# Mutations in a minibinder against a CHRD domain-containing protein

Target, a CHRD domain-containing protein from a Gammaproteobacteria bacterium: MEINMTKTSFIAGLLFMATAWTGSVVAGDASNHFSAKMSGADNIPTIYTPAYGTLETEVDPYGEYIYFRLYYQNFATKVRQANIHFSQKFANGGANLFLCGGPKPACPEYSGYVEGKLYAEDIIGPAAQGIEPGDIKSVIKAMKKGLTYGNVHTEQYKAGEIRGQIMPVEKQGRGM

Starting binder, 71 residues: DDGDYDFDNVEDIKAWQRRQLAELKTLKGRVEFVAYLVKYATPEVIEAFKEVLKSDPELYNELQRRLKAAQ

The site consisted mostly of loops, including target Gly102 to Pro105, Ile124 and Pro133, together with strand residues Arg80 and Phe98 and the acidic helical pair Glu121 and Asp122. The binder met it with its N-terminal loop and first two helices. All structures and outcomes here were computed, and none was checked by experiment.

## Gly29Asn

This variant ranked higher than the start and became the working design. Gly29, in binder helix 2, had only grazed target Glu132 and Pro133. Asparagine packed against both, probably filling space that glycine left empty.

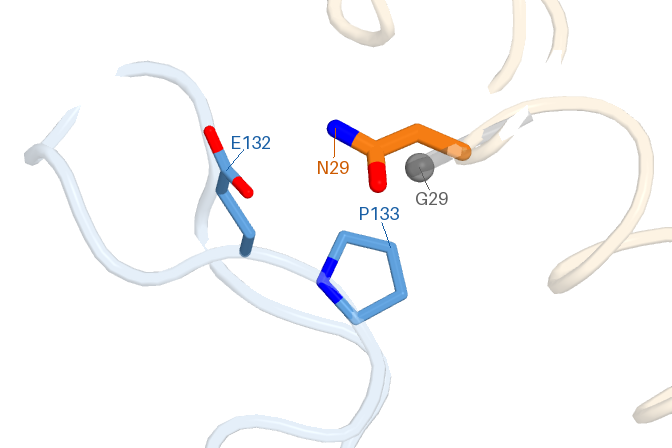
Gly29Asn beside target Glu132 and Pro133, with old side chains gray, new ones orange and target residues blue in all close-ups. Each close-up shows one of several predicted models, with close polar atoms joined by dashes; some don't hold up in repeat predictions, and the text doesn't count them.

## Tyr40Phe and Ala41Gly

Computed binding went up, and both mutations were kept. Phe40, in helix 2, retained the tyrosine's packing on target Lys104, Glu121 and Asp122 but gave up its hydrogen bond to Asp122, which was apparently dispensable. Loop position 41 brushed target Pro103 before and after. Neither mutation can be credited alone.

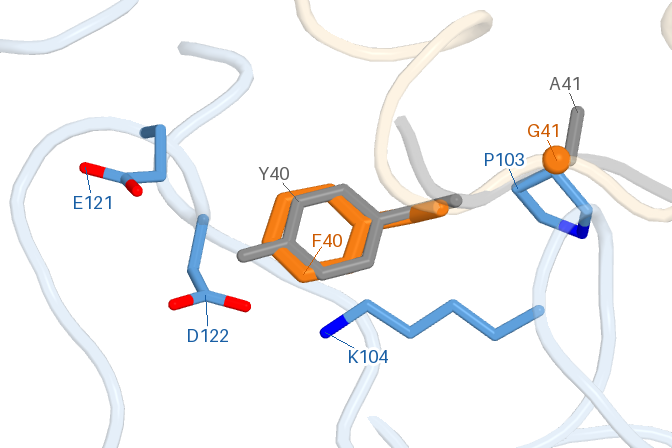
Tyr40Phe and Ala41Gly with target Pro103, Lys104, Glu121 and Asp122.

## Asp2Asn and Leu24Pro

The pair ranked far lower and was dropped, with no reliable binding pose predicted. Both were loop positions: Asp2 had lightly touched target Gln81, Ala95, Phe98 and Ile124, while Leu24 had rested on Pro133. Proline may have distorted its loop, although losing the charge at position 2 could also have mattered.

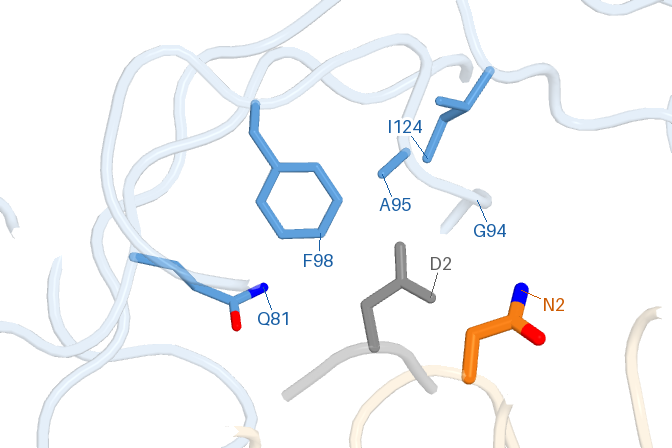
Asp2Asn overlaid on the earlier pose, near target Gln81, Ala95, Phe98 and Ile124.

## Asp6Tyr and Lys39Tyr

This variant was a much poorer predicted binder, could not be placed with confidence and was discarded. Loop residue Asp6 had skimmed target Arg80, and Lys39 in helix 2 had formed a salt bridge with target Glu121. Each mutation removed a charge complementary to the target, so either could have been responsible.

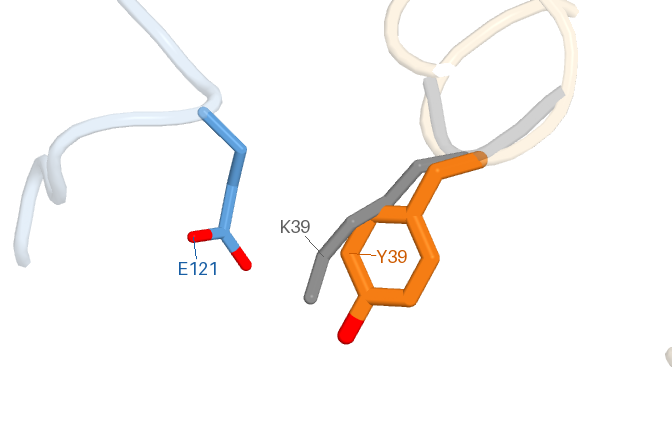
Lys39Tyr overlaid on the earlier pose, beside target Glu121.

## Tyr36Met

Computed binding went down, so tyrosine stayed. From helix 2, Tyr36 had packed on target Pro103, Lys104, Asp122 and Ile124. In a shifted pose, methionine kept Pro103 and Ile124 and reached Glu121, but lost Lys104 and Asp122. The flexible chain perhaps occupied similar space with a poorer fit.

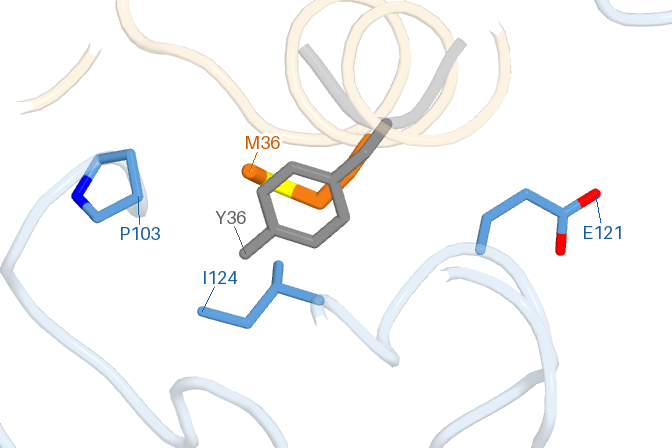
Tyr36Met with target Pro103, Glu121 and Ile124, the old binder overlaid on the new pose.

## Tyr36Gly

The glycine variant ranked far higher and became the working design. Gly36 surrendered the tyrosine's packing and merely brushed target Glu121. However, binder Phe40 now also packed on target Pro103 and Ile124, and binder Asp2 on target Phe98. Removing the side chain, which methionine had only replaced, seemed to let the rest of the binder seat better.

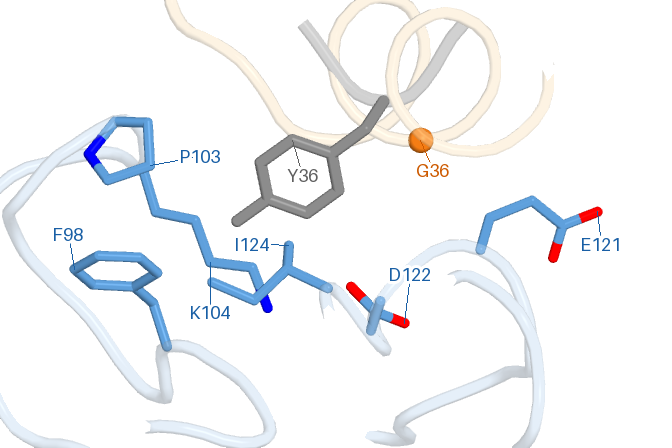
Tyr36Gly with target Phe98, Pro103, Lys104, Glu121, Asp122 and Ile124.

## Gly3Trp and Gly36Lys

Computed binding fell sharply, no dependable pose emerged, and both glycines were retained. Gly3, in the N-terminal loop, had lain at the edge of target Gln81, His153 and Lys158, and Gly36 near Glu121. Lysine might have paired with that glutamate, but it also refilled the space just cleared. Crowding at either position was plausible.

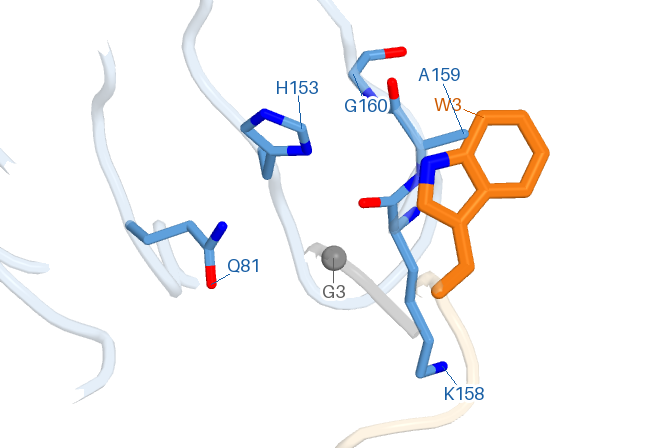
Gly3Trp overlaid on the earlier pose, near target Gln81, His153 and Lys158.

## Gly3Ser

This variant ranked about the same and was not adopted. Where glycine had made only glancing contact, serine packed on target His153 and hydrogen-bonded to the backbone of Lys158. A small polar side chain fitted, but its new contacts brought no predicted gain.

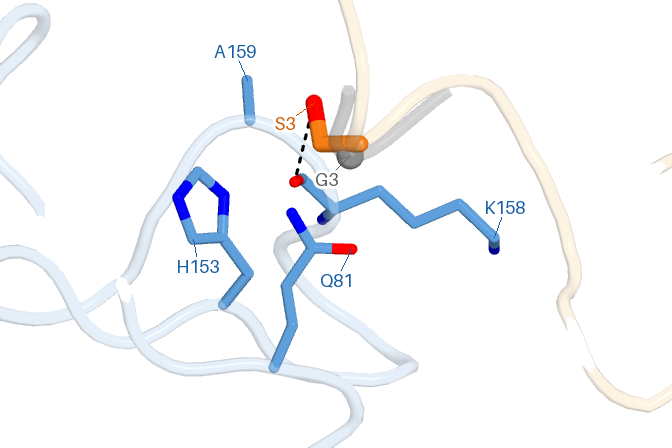
Gly3Ser with target Gln81, His153, Lys158 and Ala159.

## Phe40Asn

Asparagine made a much poorer predicted binder and was rejected. Phe40 had spanned target Pro103, Lys104, Glu121, Asp122 and Ile124, whereas Asn40 packed only on Lys104 and hydrogen-bonded to Asp122. That bond apparently could not replace the ring's broad nonpolar contact.

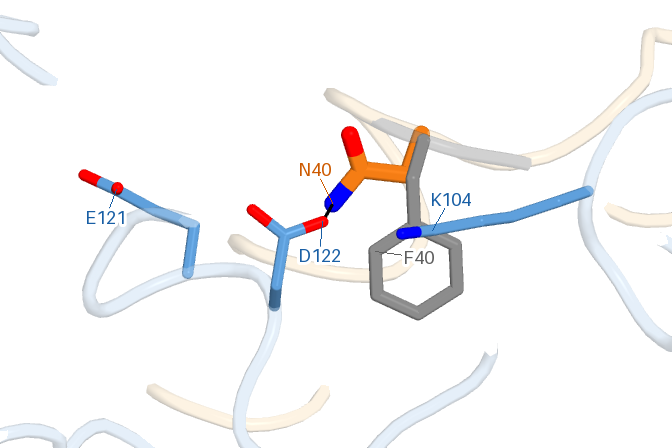
Phe40Asn with target Lys104, Glu121 and Asp122, the old binder overlaid on the new pose.

## Phe7Ile and Asn29Asp

These mutations ranked far lower, left the pose uncertain and were not kept. Loop residue Phe7 had lain against target Gly102 and Pro103, a surface that branched isoleucine might cover less well. Asn29 had packed on target Glu132 and Pro133, where aspartate risked repulsion from the glutamate. The two effects could not be separated.

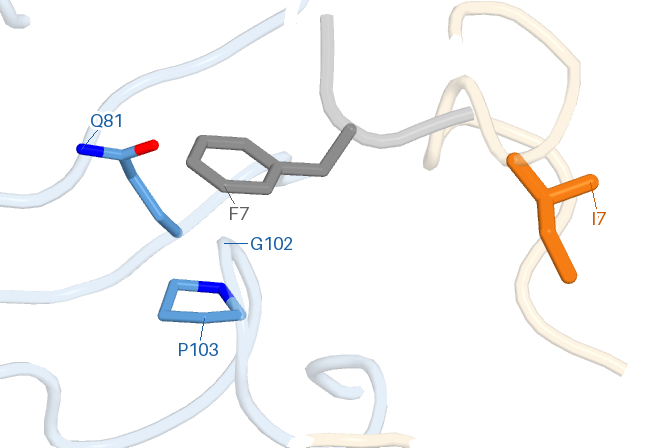
Phe7Ile overlaid on the earlier pose, near target Gln81, Gly102 and Pro103.

## Phe40Met and Thr42Val

Computed binding dropped steeply, and the working design was unchanged. Met40 kept target Pro103, Lys104 and Asp122 but lost Glu121 and Ile124. In the following loop, Val42 packed on target Pro103, Lys104 and Pro105 but lacked the backbone-to-backbone hydrogen bond that Thr42 had made with Pro103. Binder Lys39 also lost its salt bridge to Glu121, so staying hydrophobic was not enough to preserve this region.

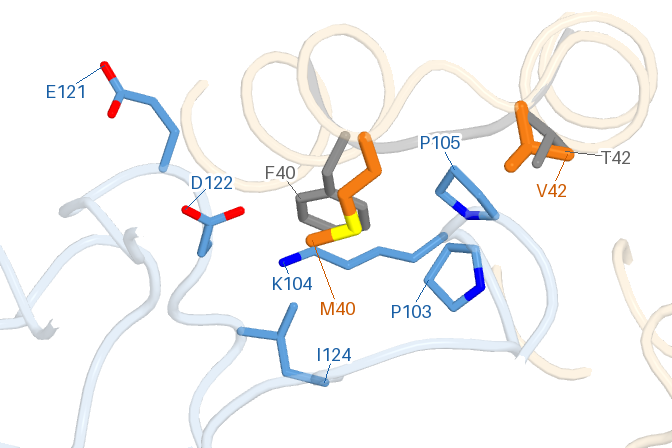
Phe40Met and Thr42Val with target Pro103 to Pro105, Glu121, Asp122 and Ile124.

## Gln20Lys and Glu32Ala

This variant was a better predicted binder, and both mutations were carried forward. Position 20 in helix 1 still only grazed target Ile124, and position 32 in helix 2 still packed on target Pro133, so the contacts did not explain the gain. A less negative binder may have suited a site bearing Glu121, Asp122 and Glu132.

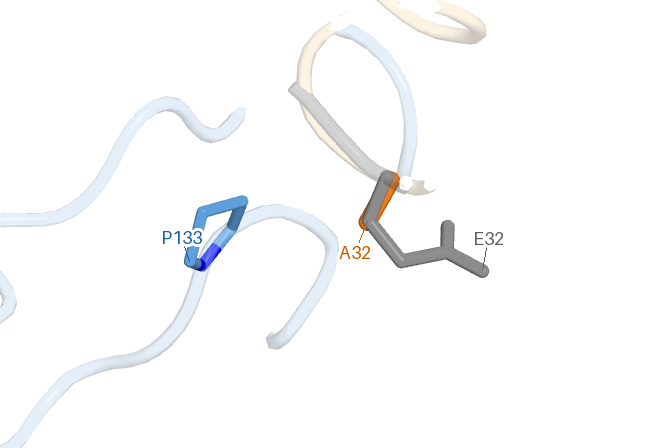
Glu32Ala beside target Pro133.

## Gly36Tyr and Phe40Asn

The combination ranked far lower and was set aside. In a shifted pose, the restored Tyr36 packed on target Pro103, Asp122 and Ile124. Asn40 traded the phenylalanine's wide coverage for packing on Lys104 and hydrogen bonds to Asp122 and the Glu121 backbone. Binder Trp16 gained contact with target Ile124, and Lys39 a salt bridge with Asp122, but these additions did not compensate.

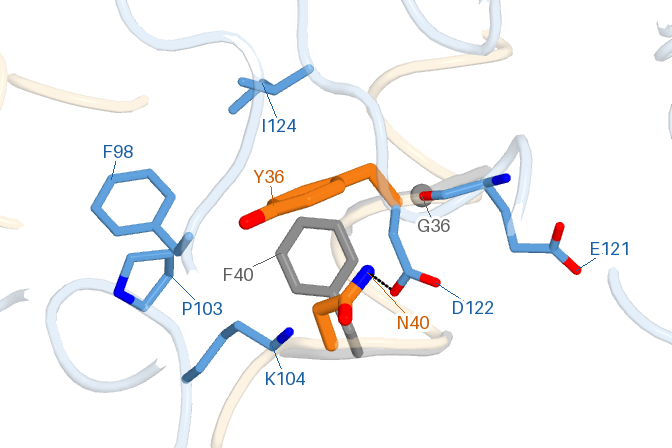
Gly36Tyr and Phe40Asn with target Pro103, Lys104, Glu121, Asp122 and Ile124, the old binder overlaid on the new pose.

## Val45Leu

Computed binding went down sharply, so valine remained. Both residues packed on target Pro103 from helix 3, but the pose moved with leucine. The longer side chain may have pushed the binder out of a snug fit.

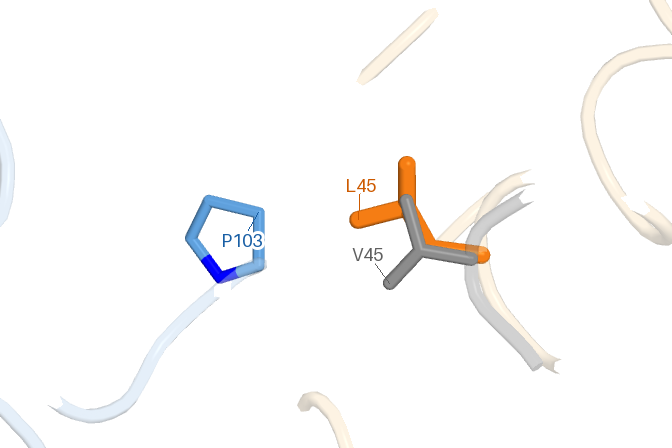
Val45Leu beside target Pro103.

## Phe40Asn with Lys20 and Ala32 in place

The variant ranked lower and was not kept. The pose shifted, and asparagine again replaced the ring's broad packing with contact on target Lys104 and a hydrogen bond to Asp122. The decline was smaller than with Gly36Tyr added, suggesting that tyrosine at position 36 was a burden here too.

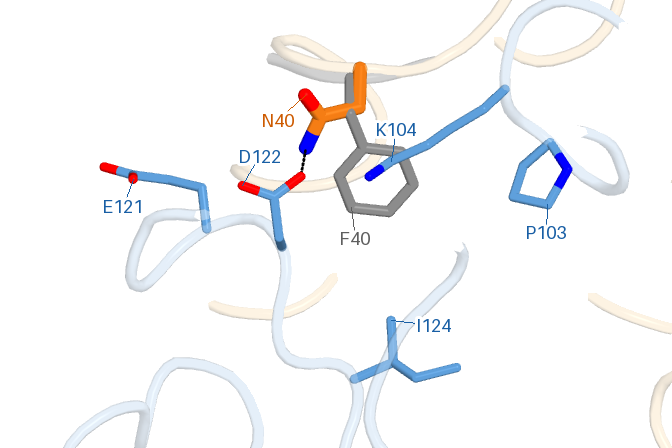
Phe40Asn with target Pro103, Lys104, Glu121, Asp122 and Ile124.

## Asp6Glu and Phe33Tyr

A much poorer predicted binder resulted, with no trustworthy pose, and neither mutation was kept. Asp6 had brushed target Arg80, and glutamate preserved its charge while lengthening it. Phe33, in helix 2, had packed on target Ile124, where an added hydroxyl might be costly to bury. Neither was tested alone.

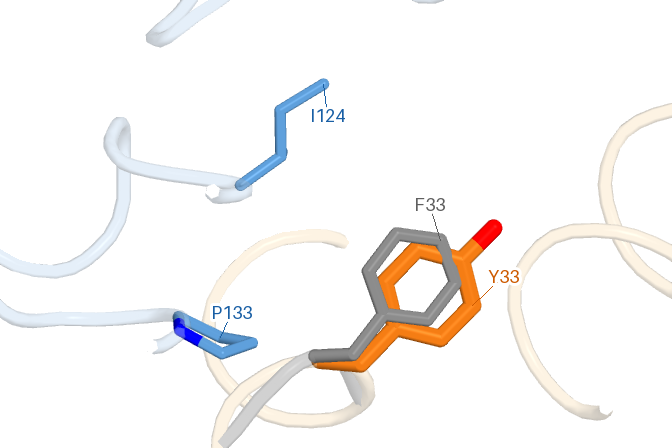
Phe33Tyr overlaid on the earlier pose, near target Ile124 and Pro133.

## The final design

The best design carried Gln20Lys, Gly29Asn, Glu32Ala, Tyr36Gly, Tyr40Phe and Ala41Gly. It ranked far higher than the start, and its interface was predicted with confidence.

Final sequence: DDGDYDFDNVEDIKAWQRRKLAELKTLKNRVAFVAGLVKFGTPEVIEAFKEVLKSDPELYNELQRRLKAAQ

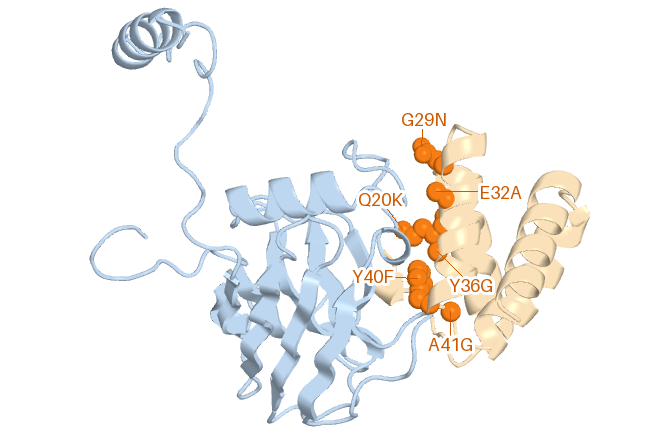
The final complex, with the target pale blue, the binder pale orange and side chains that differ from the start as orange spheres.

## What the predictions favored

The predictions favored nonpolar coverage of target Pro103 and Ile124. Binder Phe40 reached both, with glycine at position 36 apparently giving it room. Phe7, Trp16 and the compact Val45 also met Pro103, while Phe33 lay on Ile124, and Trp16 and Asp2 on target Phe98.

Around this center, the preferred design had Lys39 paired with target Glu121, and backbone hydrogen bonds from Tyr5 to target Arg80 and Thr42 to Pro103. Leu24, Asn29 and Ala32 covered target Pro133, with the neutral Asn29 also against Glu132.

Single mutations argued against tyrosine or methionine at binder position 36, asparagine at 40 and leucine at 45. Paired mutations suggested, less firmly, avoiding acid near target Glu132, bulk at binder position 3, proline at 24, and changes to Phe7, Phe33, Lys39 or Thr42. New side-chain hydrogen bonds did not by themselves raise computed binding.